The target is a response regulator from Rhizobium.

Target sequence: MGDTVDGQQKLIDVLLIDDDPTEYEIIQYKLKKVDSHNVAVDFVCTLDAGLEKLAERNYDIILIDNMLPPHNDFRQTVPLIRRARYIGPVGIISSDISSNYFQSFGEFGADFRMSKQEVDARSLRYIFNEFTRDNSVPFDEDV

Starting minibinder sequence: MSLKEFAERLIEQLDRGIITEEEAERRLEAFVRRNGVGPGSMFEFVANFWLRQIRYAGEAVRARRR

In silico complex, binder last:
Amino acid sequence: MGDTVDGQQKLIDVLLIDDDPTEYEIIQYKLKKVDSHNVAVDFVCTLDAGLEKLAERNYDIILIDNMLPPHNDFRQTVPLIRRARYIGPVGIISSDISSNYFQSFGEFGADFRMSKQEVDARSLRYIFNEFTRDNSVPFDEDV
Amino acid sequence: MSLKEFAERLIEQLDRGIITEEEAERRLEAFVRRNGVGPGSMFEFVANFWLRQIRYAGEAVRARRR
């Protein structure tokens, strides 16, 4: 747990829901390599634990593994995240996003999908910069 | 102006009752067409996210009017 970096930027909080802790270690490593100390990732292994976290605090971004026992896939998990009244970005991560049902991710409340292979420092930085709803800018700085 | 900055301004206008949800969605879609890339790009996903945010803001406005 780190202190808030300088008052110019807000700490960006990410919730990772993935039953494989190796994925957390990989993401942490990739974030550390880009000096992303204003990005914090909380990790939980189950949807229920993730919902408990959402009841306790806000997150700027949720990343959820498609295969998350006891649930079959995002069609069962993402609606539950939305029923918990989370309005921020929800991204589905998976080792394989080729199945036809992934095309319907928006209907179930998710905002993007990506393969775990594509999850890296650049893609996470883009997601944090473009999908973060928070009021980040006090006034229009530079166009 | 970035897509995010544009969408945030639309949401502010919607929250203040200056425009309707339908108008905000139309304006965002037009912005995306002028500045967007082909379907399936990450830009498309960002655009869809902000359309969802506009819908949430519209729901909040309607709930307050009741």

All binding outcomes are computed from the interfaces of predicted structures, and nothing is measured.

With p.Glu5Arg, p.Trp50Asp and p.Tyr56Trp in the first trial, the binder's predicted hold on the target loosens. Binder Trp50, on helix 3, originally packs against target Thr132 and Arg133 and hydrogen-bonds to the Glu130 backbone. Binder Tyr56 rests on target Ile87, while binder Glu5 has no stable partner. The variant cannot be placed reliably, plausibly because a short, charged aspartate cannot replace the broad indole ring. The starting design is kept.

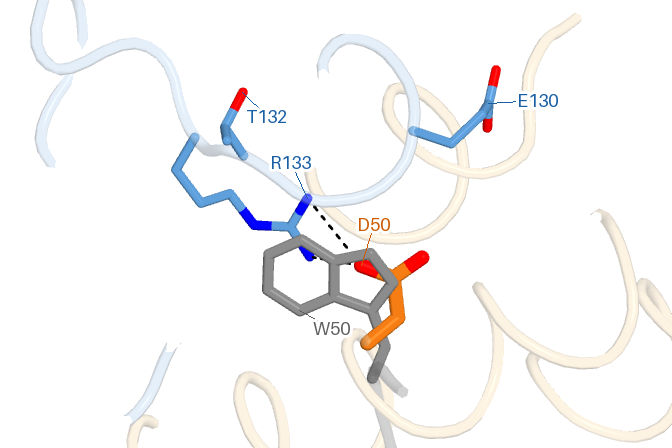
The site of p.Trp50Asp near target Glu130, Thr132 and Arg133, with the old side chain gray, the new one orange and target residues blue. In every panel, a dashed line is a polar contact in that particular model; some don't hold up in repeat predictions, and the text doesn't count them.

Once p.Lys4Thr, p.Phe45Ile and p.Phe49Trp are introduced, binding is expected to decrease relative to the starting design. Beforehand, binder Lys4 on helix 1 hydrogen-bonds to the target Thr132 backbone, binder Phe45 meets target Phe105, and binder Phe49 lies against target Gly88, Pro89, Asp111 and Phe131. Tryptophan may be too large for that site, although the variant's position is too uncertain to tell.

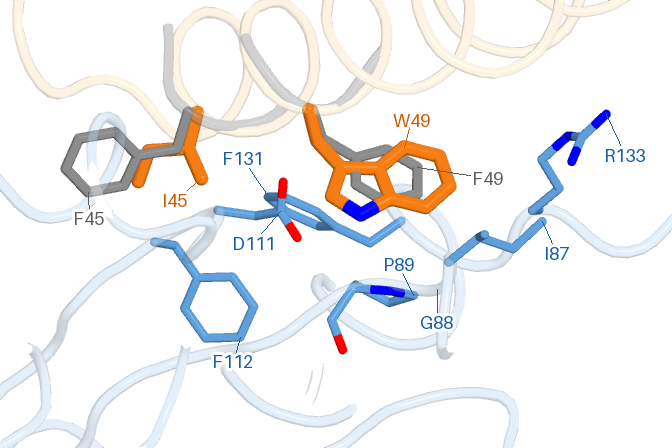
Mutations p.Phe49Trp and p.Phe45Ile, overlaid on the earlier pose near target Pro89, Asp111, Phe112 and Phe131.

Due to p.Glu5Asp, p.Phe43Asn and p.Gln53Met, the modelled interaction is undermined. Of these binder residues, only Gln53 has a steady contact to lose, a hydrogen bond to the target Ile87 backbone. Methionine lacks the amide that makes such a bond, but no dependable complex emerges to show whether this loss matters.

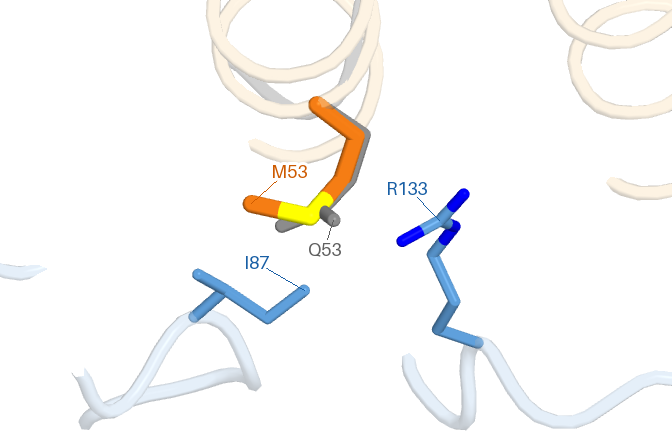
Mutation p.Gln53Met, superimposed on the earlier pose beside target Ile87 and Arg133.

With p.Phe45His, p.Phe49Leu and p.Gln53Asn, the computed hold on the target weakens. The binder now offers a more polar ring where it met target Phe105, a smaller side chain where it met target Pro89 and Phe131, and a shorter amide where it reached target Ile87. Reduced nonpolar coverage is a reasonable explanation, though the new contacts are unresolved.

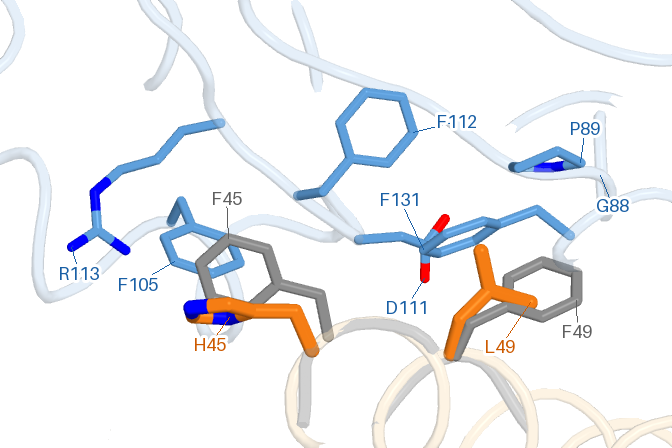
Mutations p.Phe49Leu and p.Phe45His in the earlier pose, with target Pro89, Phe105, Phe112 and Phe131.

For the variant carrying p.Glu5Met, p.Val46Ile and p.Arg52Gln, binding is expected to fall below that of the starting design. Binder Val46 originally contacts target Glu130 and Phe131. Binder Arg52, despite the nearby positive charge of target Arg82, forms a salt bridge with target Asp111, hydrogen-bonds to the Gly106 backbone and touches Gly109. Neutral glutamine cannot keep the salt bridge, which may help explain why no clear binding mode is found.

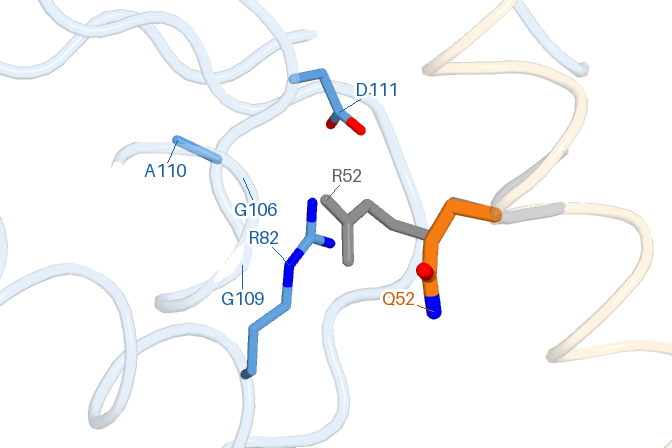
Mutation p.Arg52Gln, overlaid on the earlier pose among target Arg82, Gly106, Gly109 and Asp111.

Owing to p.Val46Leu, p.Phe49Tyr and p.Tyr56Glu, the predicted interaction is weakened. Leucine adds bulk beside target Phe131, tyrosine brings a hydroxyl into the partly nonpolar site around target Pro89, and glutamate substitutes a charge for the ring on target Ile87. Any of these could spoil the fit, and the model gives no trustworthy arrangement to distinguish them.

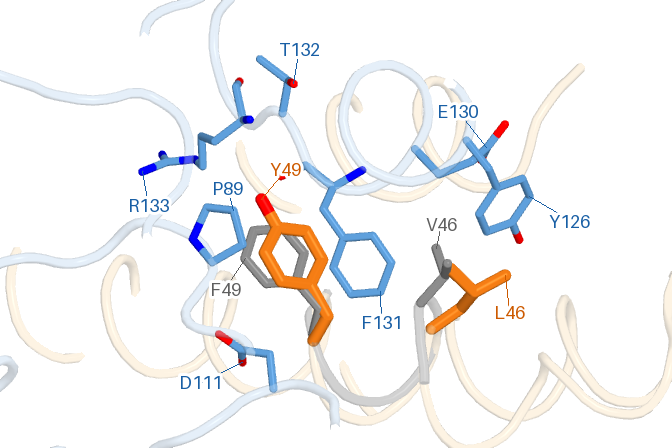
Mutations p.Phe49Tyr and p.Val46Leu in the earlier pose, near target Pro89, Asp111, Glu130 and Phe131.

With p.Lys4Asn, p.Glu5Ile and p.Phe49Tyr, the binder's modelled grip loosens. Its placement again becomes uncertain. Tyrosine at binder position 49 has now fared poorly alongside different mutations, suggesting that its hydroxyl is hard to accommodate. Asparagine may also be too short to reach the target Thr132 backbone as binder Lys4 does.

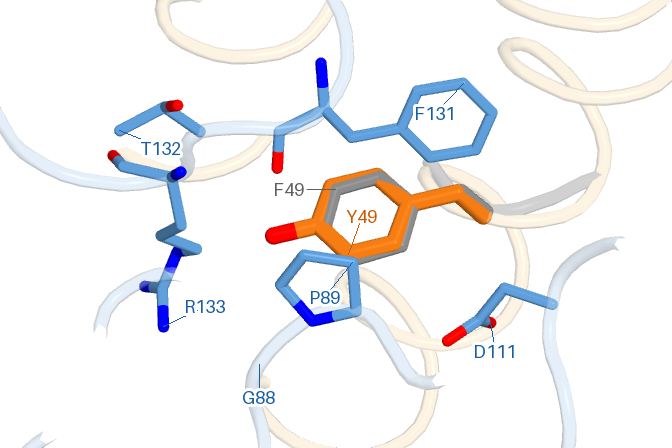
Mutation p.Phe49Tyr, superimposed on the earlier pose with target Gly88, Pro89, Asp111 and Phe131.

Once p.Glu5Lys, p.Phe49Ser and p.Gln53Ile are combined, binding is expected to decrease, leaving the starting sequence as the best design so far. Small, polar serine cannot cover target Pro89 and Phe131 as phenylalanine does, and the isoleucine side chain cannot hydrogen-bond to target Ile87. The missing ring is a likely contributor, but there is no reliable complex to confirm it.

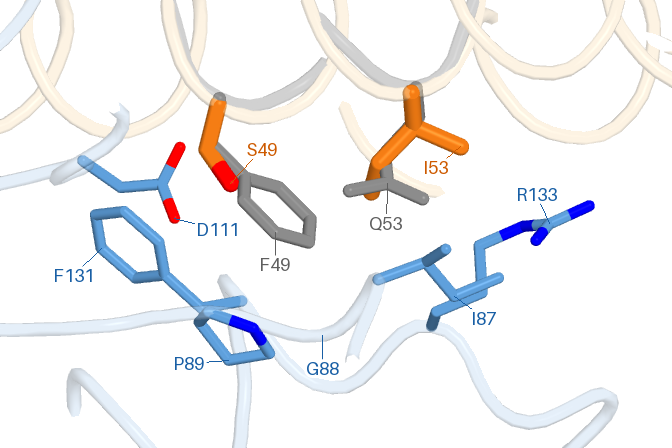
Mutations p.Phe49Ser and p.Gln53Ile, overlaid on the earlier pose near target Ile87, Pro89, Phe131 and Arg133.

Due to p.Met42Leu, p.Phe45Met and p.Gln53Leu, the predicted interaction is greatly reinforced. Binder Met45 keeps the contact with target Phe105 and adds Phe112, perhaps because a flexible, nonpolar chain adapts well to both rings. Binder Leu42 retains target Tyr126 but loses Phe131, and binder Leu53 only grazes target Ile87 and Arg133, giving up the glutamine's hydrogen bond.

The binder as a whole also shifts. Its Lys4 gains packing and a backbone hydrogen bond with target Glu130, plus a salt bridge with target Asp134, while its Arg52 leaves target Gly109. The benefit may therefore come partly from repositioning, and no single mutation can be credited. All three are carried forward.

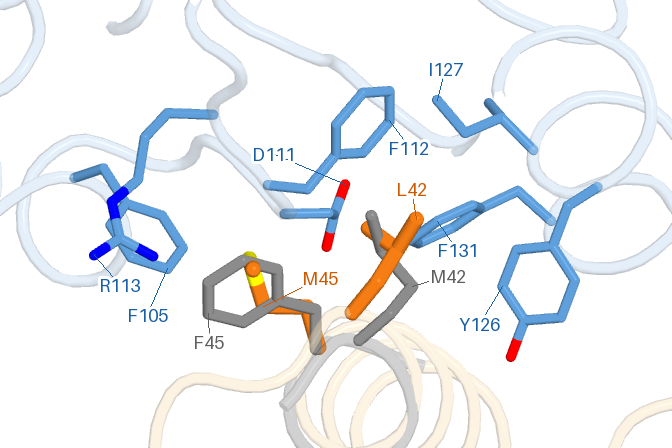
Mutations p.Phe45Met and p.Met42Leu, with target Phe105, Phe112, Tyr126 and Phe131.

With p.Leu42Tyr, p.Trp50His and p.Leu53Tyr added to this design, the computed hold loosens sharply. Bulky rings replace the leucines facing target Tyr126 and Ile87, while histidine offers less surface than tryptophan to target Thr132 and Arg133. Crowding and lost packing could both contribute to the absence of a well-defined complex. The mutations are discarded.

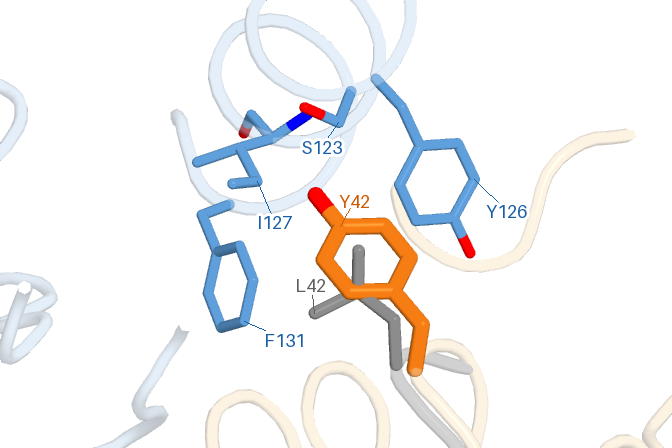
Mutation p.Leu42Tyr in the earlier pose, beside target Ser123, Tyr126, Ile127 and Phe131.

When p.Leu3Tyr, p.Met45Phe and p.Leu53Val are tried, binding is expected to decrease relative to the best design so far. Binder Tyr3 only brushes target Glu130, as leucine does, and binder Phe45 still meets target Phe105 and Phe112, so reaching both rings is not unique to methionine. Binder Val53 now contacts target Phe139, binder Tyr56 hydrogen-bonds to that residue's backbone, and binder Phe43 meets target Tyr126. However, binder Lys4 loses its backbone hydrogen bond with target Glu130, and binder Glu8 its packing against target Arg133. These losses on helix 1 may outweigh the gains, and the variant is dropped.

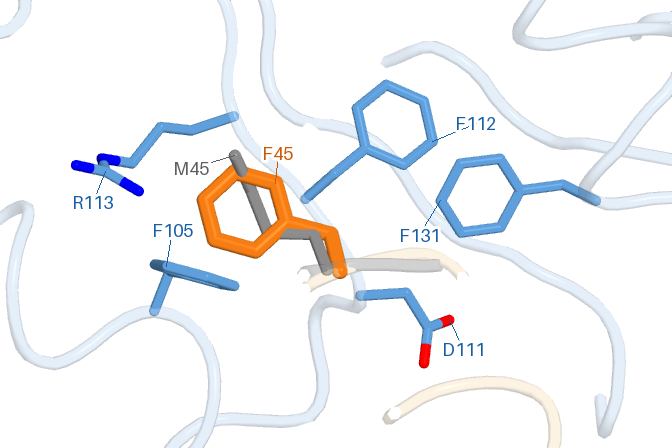
Mutation p.Met45Phe among target Phe105, Asp111, Phe112, Arg113 and Phe131.

Through p.Leu3Ile, p.Ala57Leu and p.Ala60Ile, the modelled interaction is strengthened. Neither alanine has a steady target partner, whereas binder Leu57 reaches target Phe139 and binder Ile60 reaches target Glu141. Binder Ile3 remains in marginal contact with target Glu130. The larger nonpolar side chains probably help by extending the interface along the target's C-terminal tail. All three mutations join the best design so far.

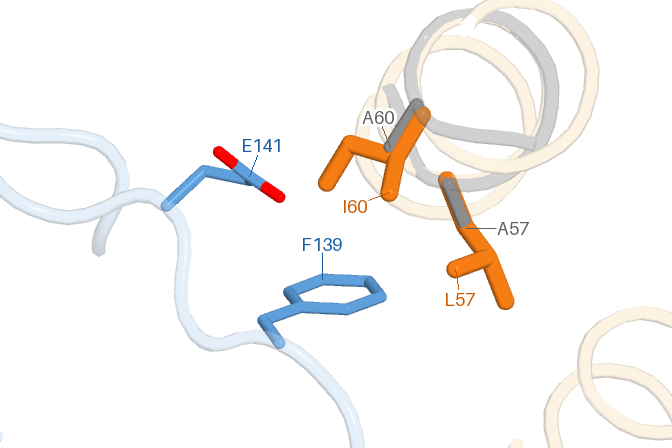
Mutations p.Ala60Ile and p.Ala57Leu beside target Phe139 and Glu141.

With p.Glu5Ser, p.Arg52Ala and p.Tyr56Phe, the predicted hold becomes much looser. In the best design so far, binder Arg52 pairs with target Asp111 and hydrogen-bonds to the Ile87 and Gly88 backbones, which an alanine side chain cannot do. Phenylalanine preserves the ring that binder Tyr56 lays against target Ile87 and Phe139. Losing the arginine is thus the likelier cause, although the variant has no dependable placement.

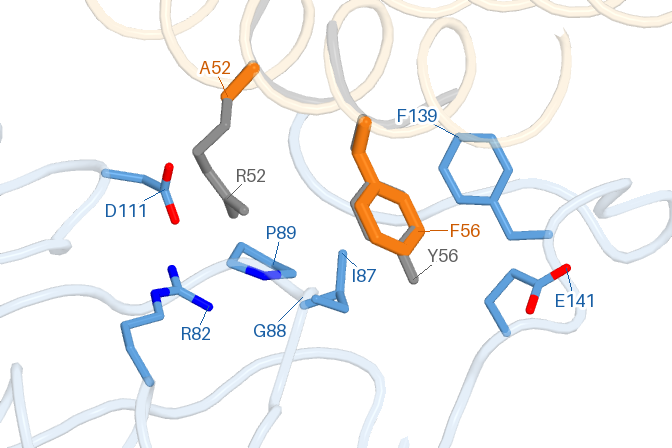
Mutations p.Arg52Ala and p.Tyr56Phe, overlaid on the earlier pose near target Ile87, Gly88, Asp111 and Phe139.

Once p.Glu8Leu, p.Val46Ser and p.Tyr56Glu are made, binding is expected to drop far below that of the best design so far. Leucine cannot reproduce the salt bridge from binder Glu8 to target Arg133, or its hydrogen bond to the target Asp134 backbone. Serine brings polarity to the contact with target Tyr126 and Phe131, and glutamate brings charge to target Ile87 and Phe139. Each is a plausible mismatch, and the resulting complex is poorly determined.

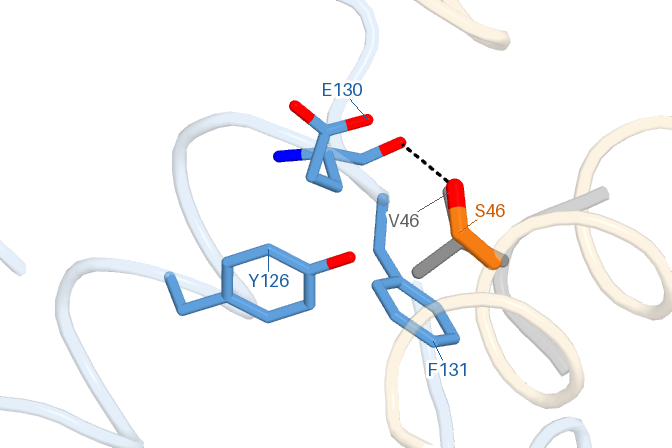
Mutation p.Val46Ser with target Tyr126, Glu130 and Phe131.

Due to p.Glu8Asp, p.Ile11Gln and p.Phe49Asn, the computed interaction is severely undermined. Aspartate keeps the charge that pairs with target Arg133 but has less reach. Polar amides replace binder Ile11, which touches target Phe139, and binder Phe49, which covers target Pro89, Asp111 and Phe131. No convincing binding mode remains, consistent with a need for hydrophobic packing at these sites.

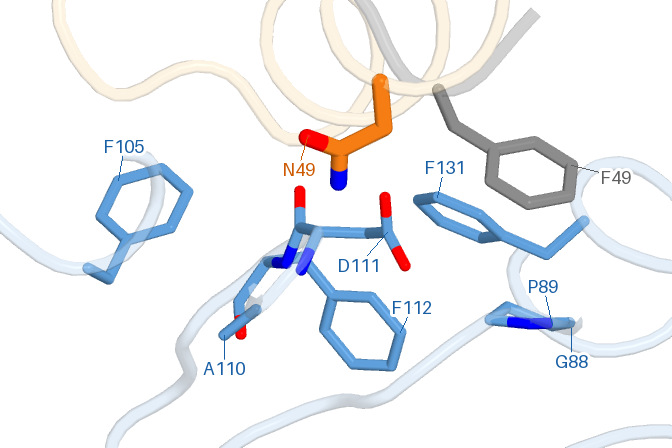
Mutation p.Phe49Asn, superimposed on the earlier pose among target Pro89, Phe105, Asp111 and Phe131.

With p.Leu42Phe, p.Val46Leu and p.Arg52Val, the binder's modelled hold weakens greatly. Two side chains facing the target helix around Tyr126 grow larger, and valine removes the arginine's salt bridge to target Asp111 along with its hydrogen bonds to the target backbone. The new contacts cannot be assigned with confidence, so crowding and the loss of polar anchoring both remain possible causes.

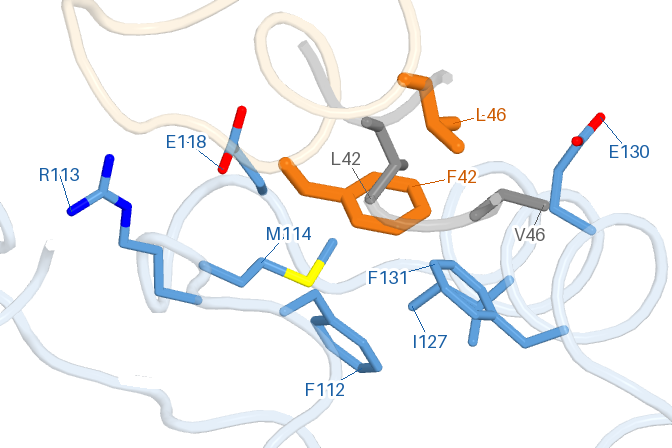
Mutations p.Leu42Phe and p.Val46Leu near target Met114, Ile127, Glu130 and Phe131.

For the variant with p.Phe43Ala, p.Val46Ala and p.Arg65Gln, binding is expected to increase relative to the best design so far. Binder Ala46 keeps target Phe131 but gives up Tyr126 and Glu130. Binder residue 43 still only skims target Tyr126, and binder residue 65 has no stable contact before or after. Elsewhere, binder Lys4 gains a hydrogen bond to target Thr132, and binder Leu42 reaches target Ser123. Smaller side chains may let helix 3 settle more comfortably against the target, though the mutations are not tested separately. All three are kept.

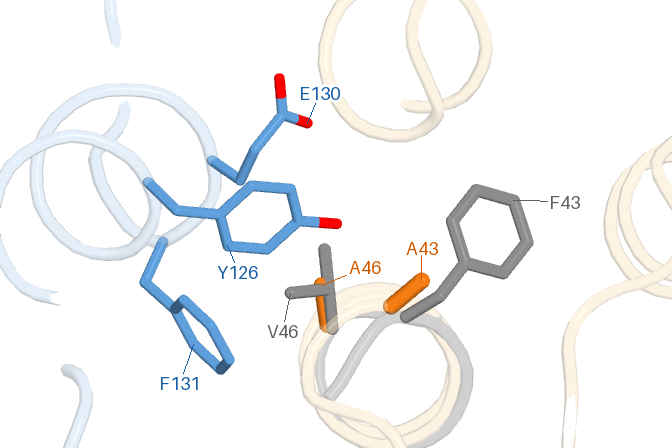
Mutations p.Val46Ala and p.Phe43Ala beside target Tyr126, Glu130 and Phe131.

After p.Ser2Thr, p.Arg34Glu and p.Tyr56Ile, the predicted interaction is essentially undisturbed. Binder Thr2 preserves serine's hydrogen bond to target Glu130 and adds packing there, while binder residue 34, on helix 2, has no steady partner in either form. Binder Ile56 contacts target Ile87 and Phe139 just as tyrosine does, suggesting that nonpolar surface can serve here without an aromatic ring. These mutations are not adopted.

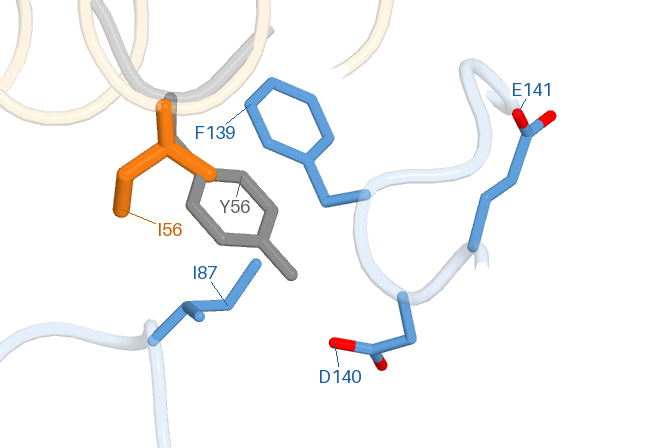
Mutation p.Tyr56Ile with target Ile87, Phe139, Asp140 and Glu141.

The best design overall combines p.Leu3Ile, p.Met42Leu, p.Phe43Ala, p.Phe45Met, p.Val46Ala, p.Gln53Leu, p.Ala57Leu, p.Ala60Ile and p.Arg65Gln. Its interface is modelled with confidence, and it is predicted to bind far better than the starting design.

Final minibinder sequence: MSIKEFAERLIEQLDRGIITEEEAERRLEAFVRRNGVGPGSLAEMAANFWLRLIRYLGEIVRARQR

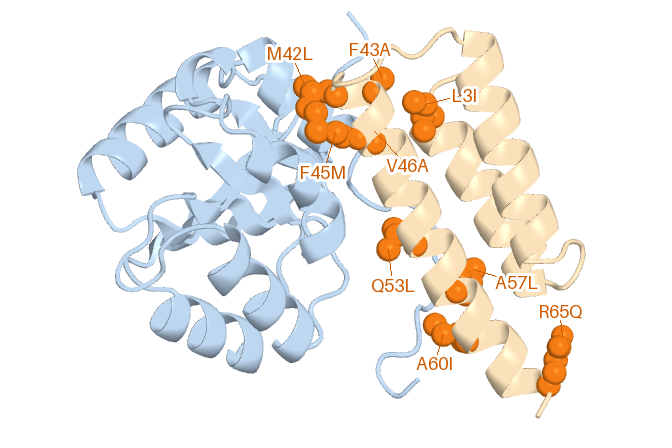
The whole final complex, with the target pale blue, the binder pale orange and side chains that differ from the start as orange spheres.

For this target, the predictions favor a largely nonpolar face on binder helix 3, with side chains matched in size to their sites. At its center, binder Phe49 covers target Pro89, Asp111 and Phe131, and binder Trp50 lies against target Thr132 and Arg133 while hydrogen-bonding to the Glu130 backbone. Nearby, the favored binder residues are a flexible Met45 against target Phe105 and Phe112, a medium-sized Leu42 against target Ser123 and Tyr126, and small alanines at positions 43 and 46. Binder Ile11, Leu53, Tyr56, Leu57 and Ile60 gather around target Phe139 in the tail, and isoleucine appears acceptable at binder position 56.

The favored polar anchors are binder Arg52, which engages target Asp111 and the Ile87 and Gly88 backbones, and binder Lys4, which engages target Glu130, Thr132 and Asp134. Binder Ser2 adds a hydrogen bond to target Glu130, and binder Glu8 bonds to the backbones of target Asp134 and Asn135.

Because every trial changes several residues, the case against any one substitution is an inference. Within that limit, the predictions argue against replacing binder Phe49, Trp50 or Arg52, shortening binder Lys4 or Glu8, placing an aromatic ring at binder position 42, making position 46 bulky or polar, or putting a negative charge at position 56.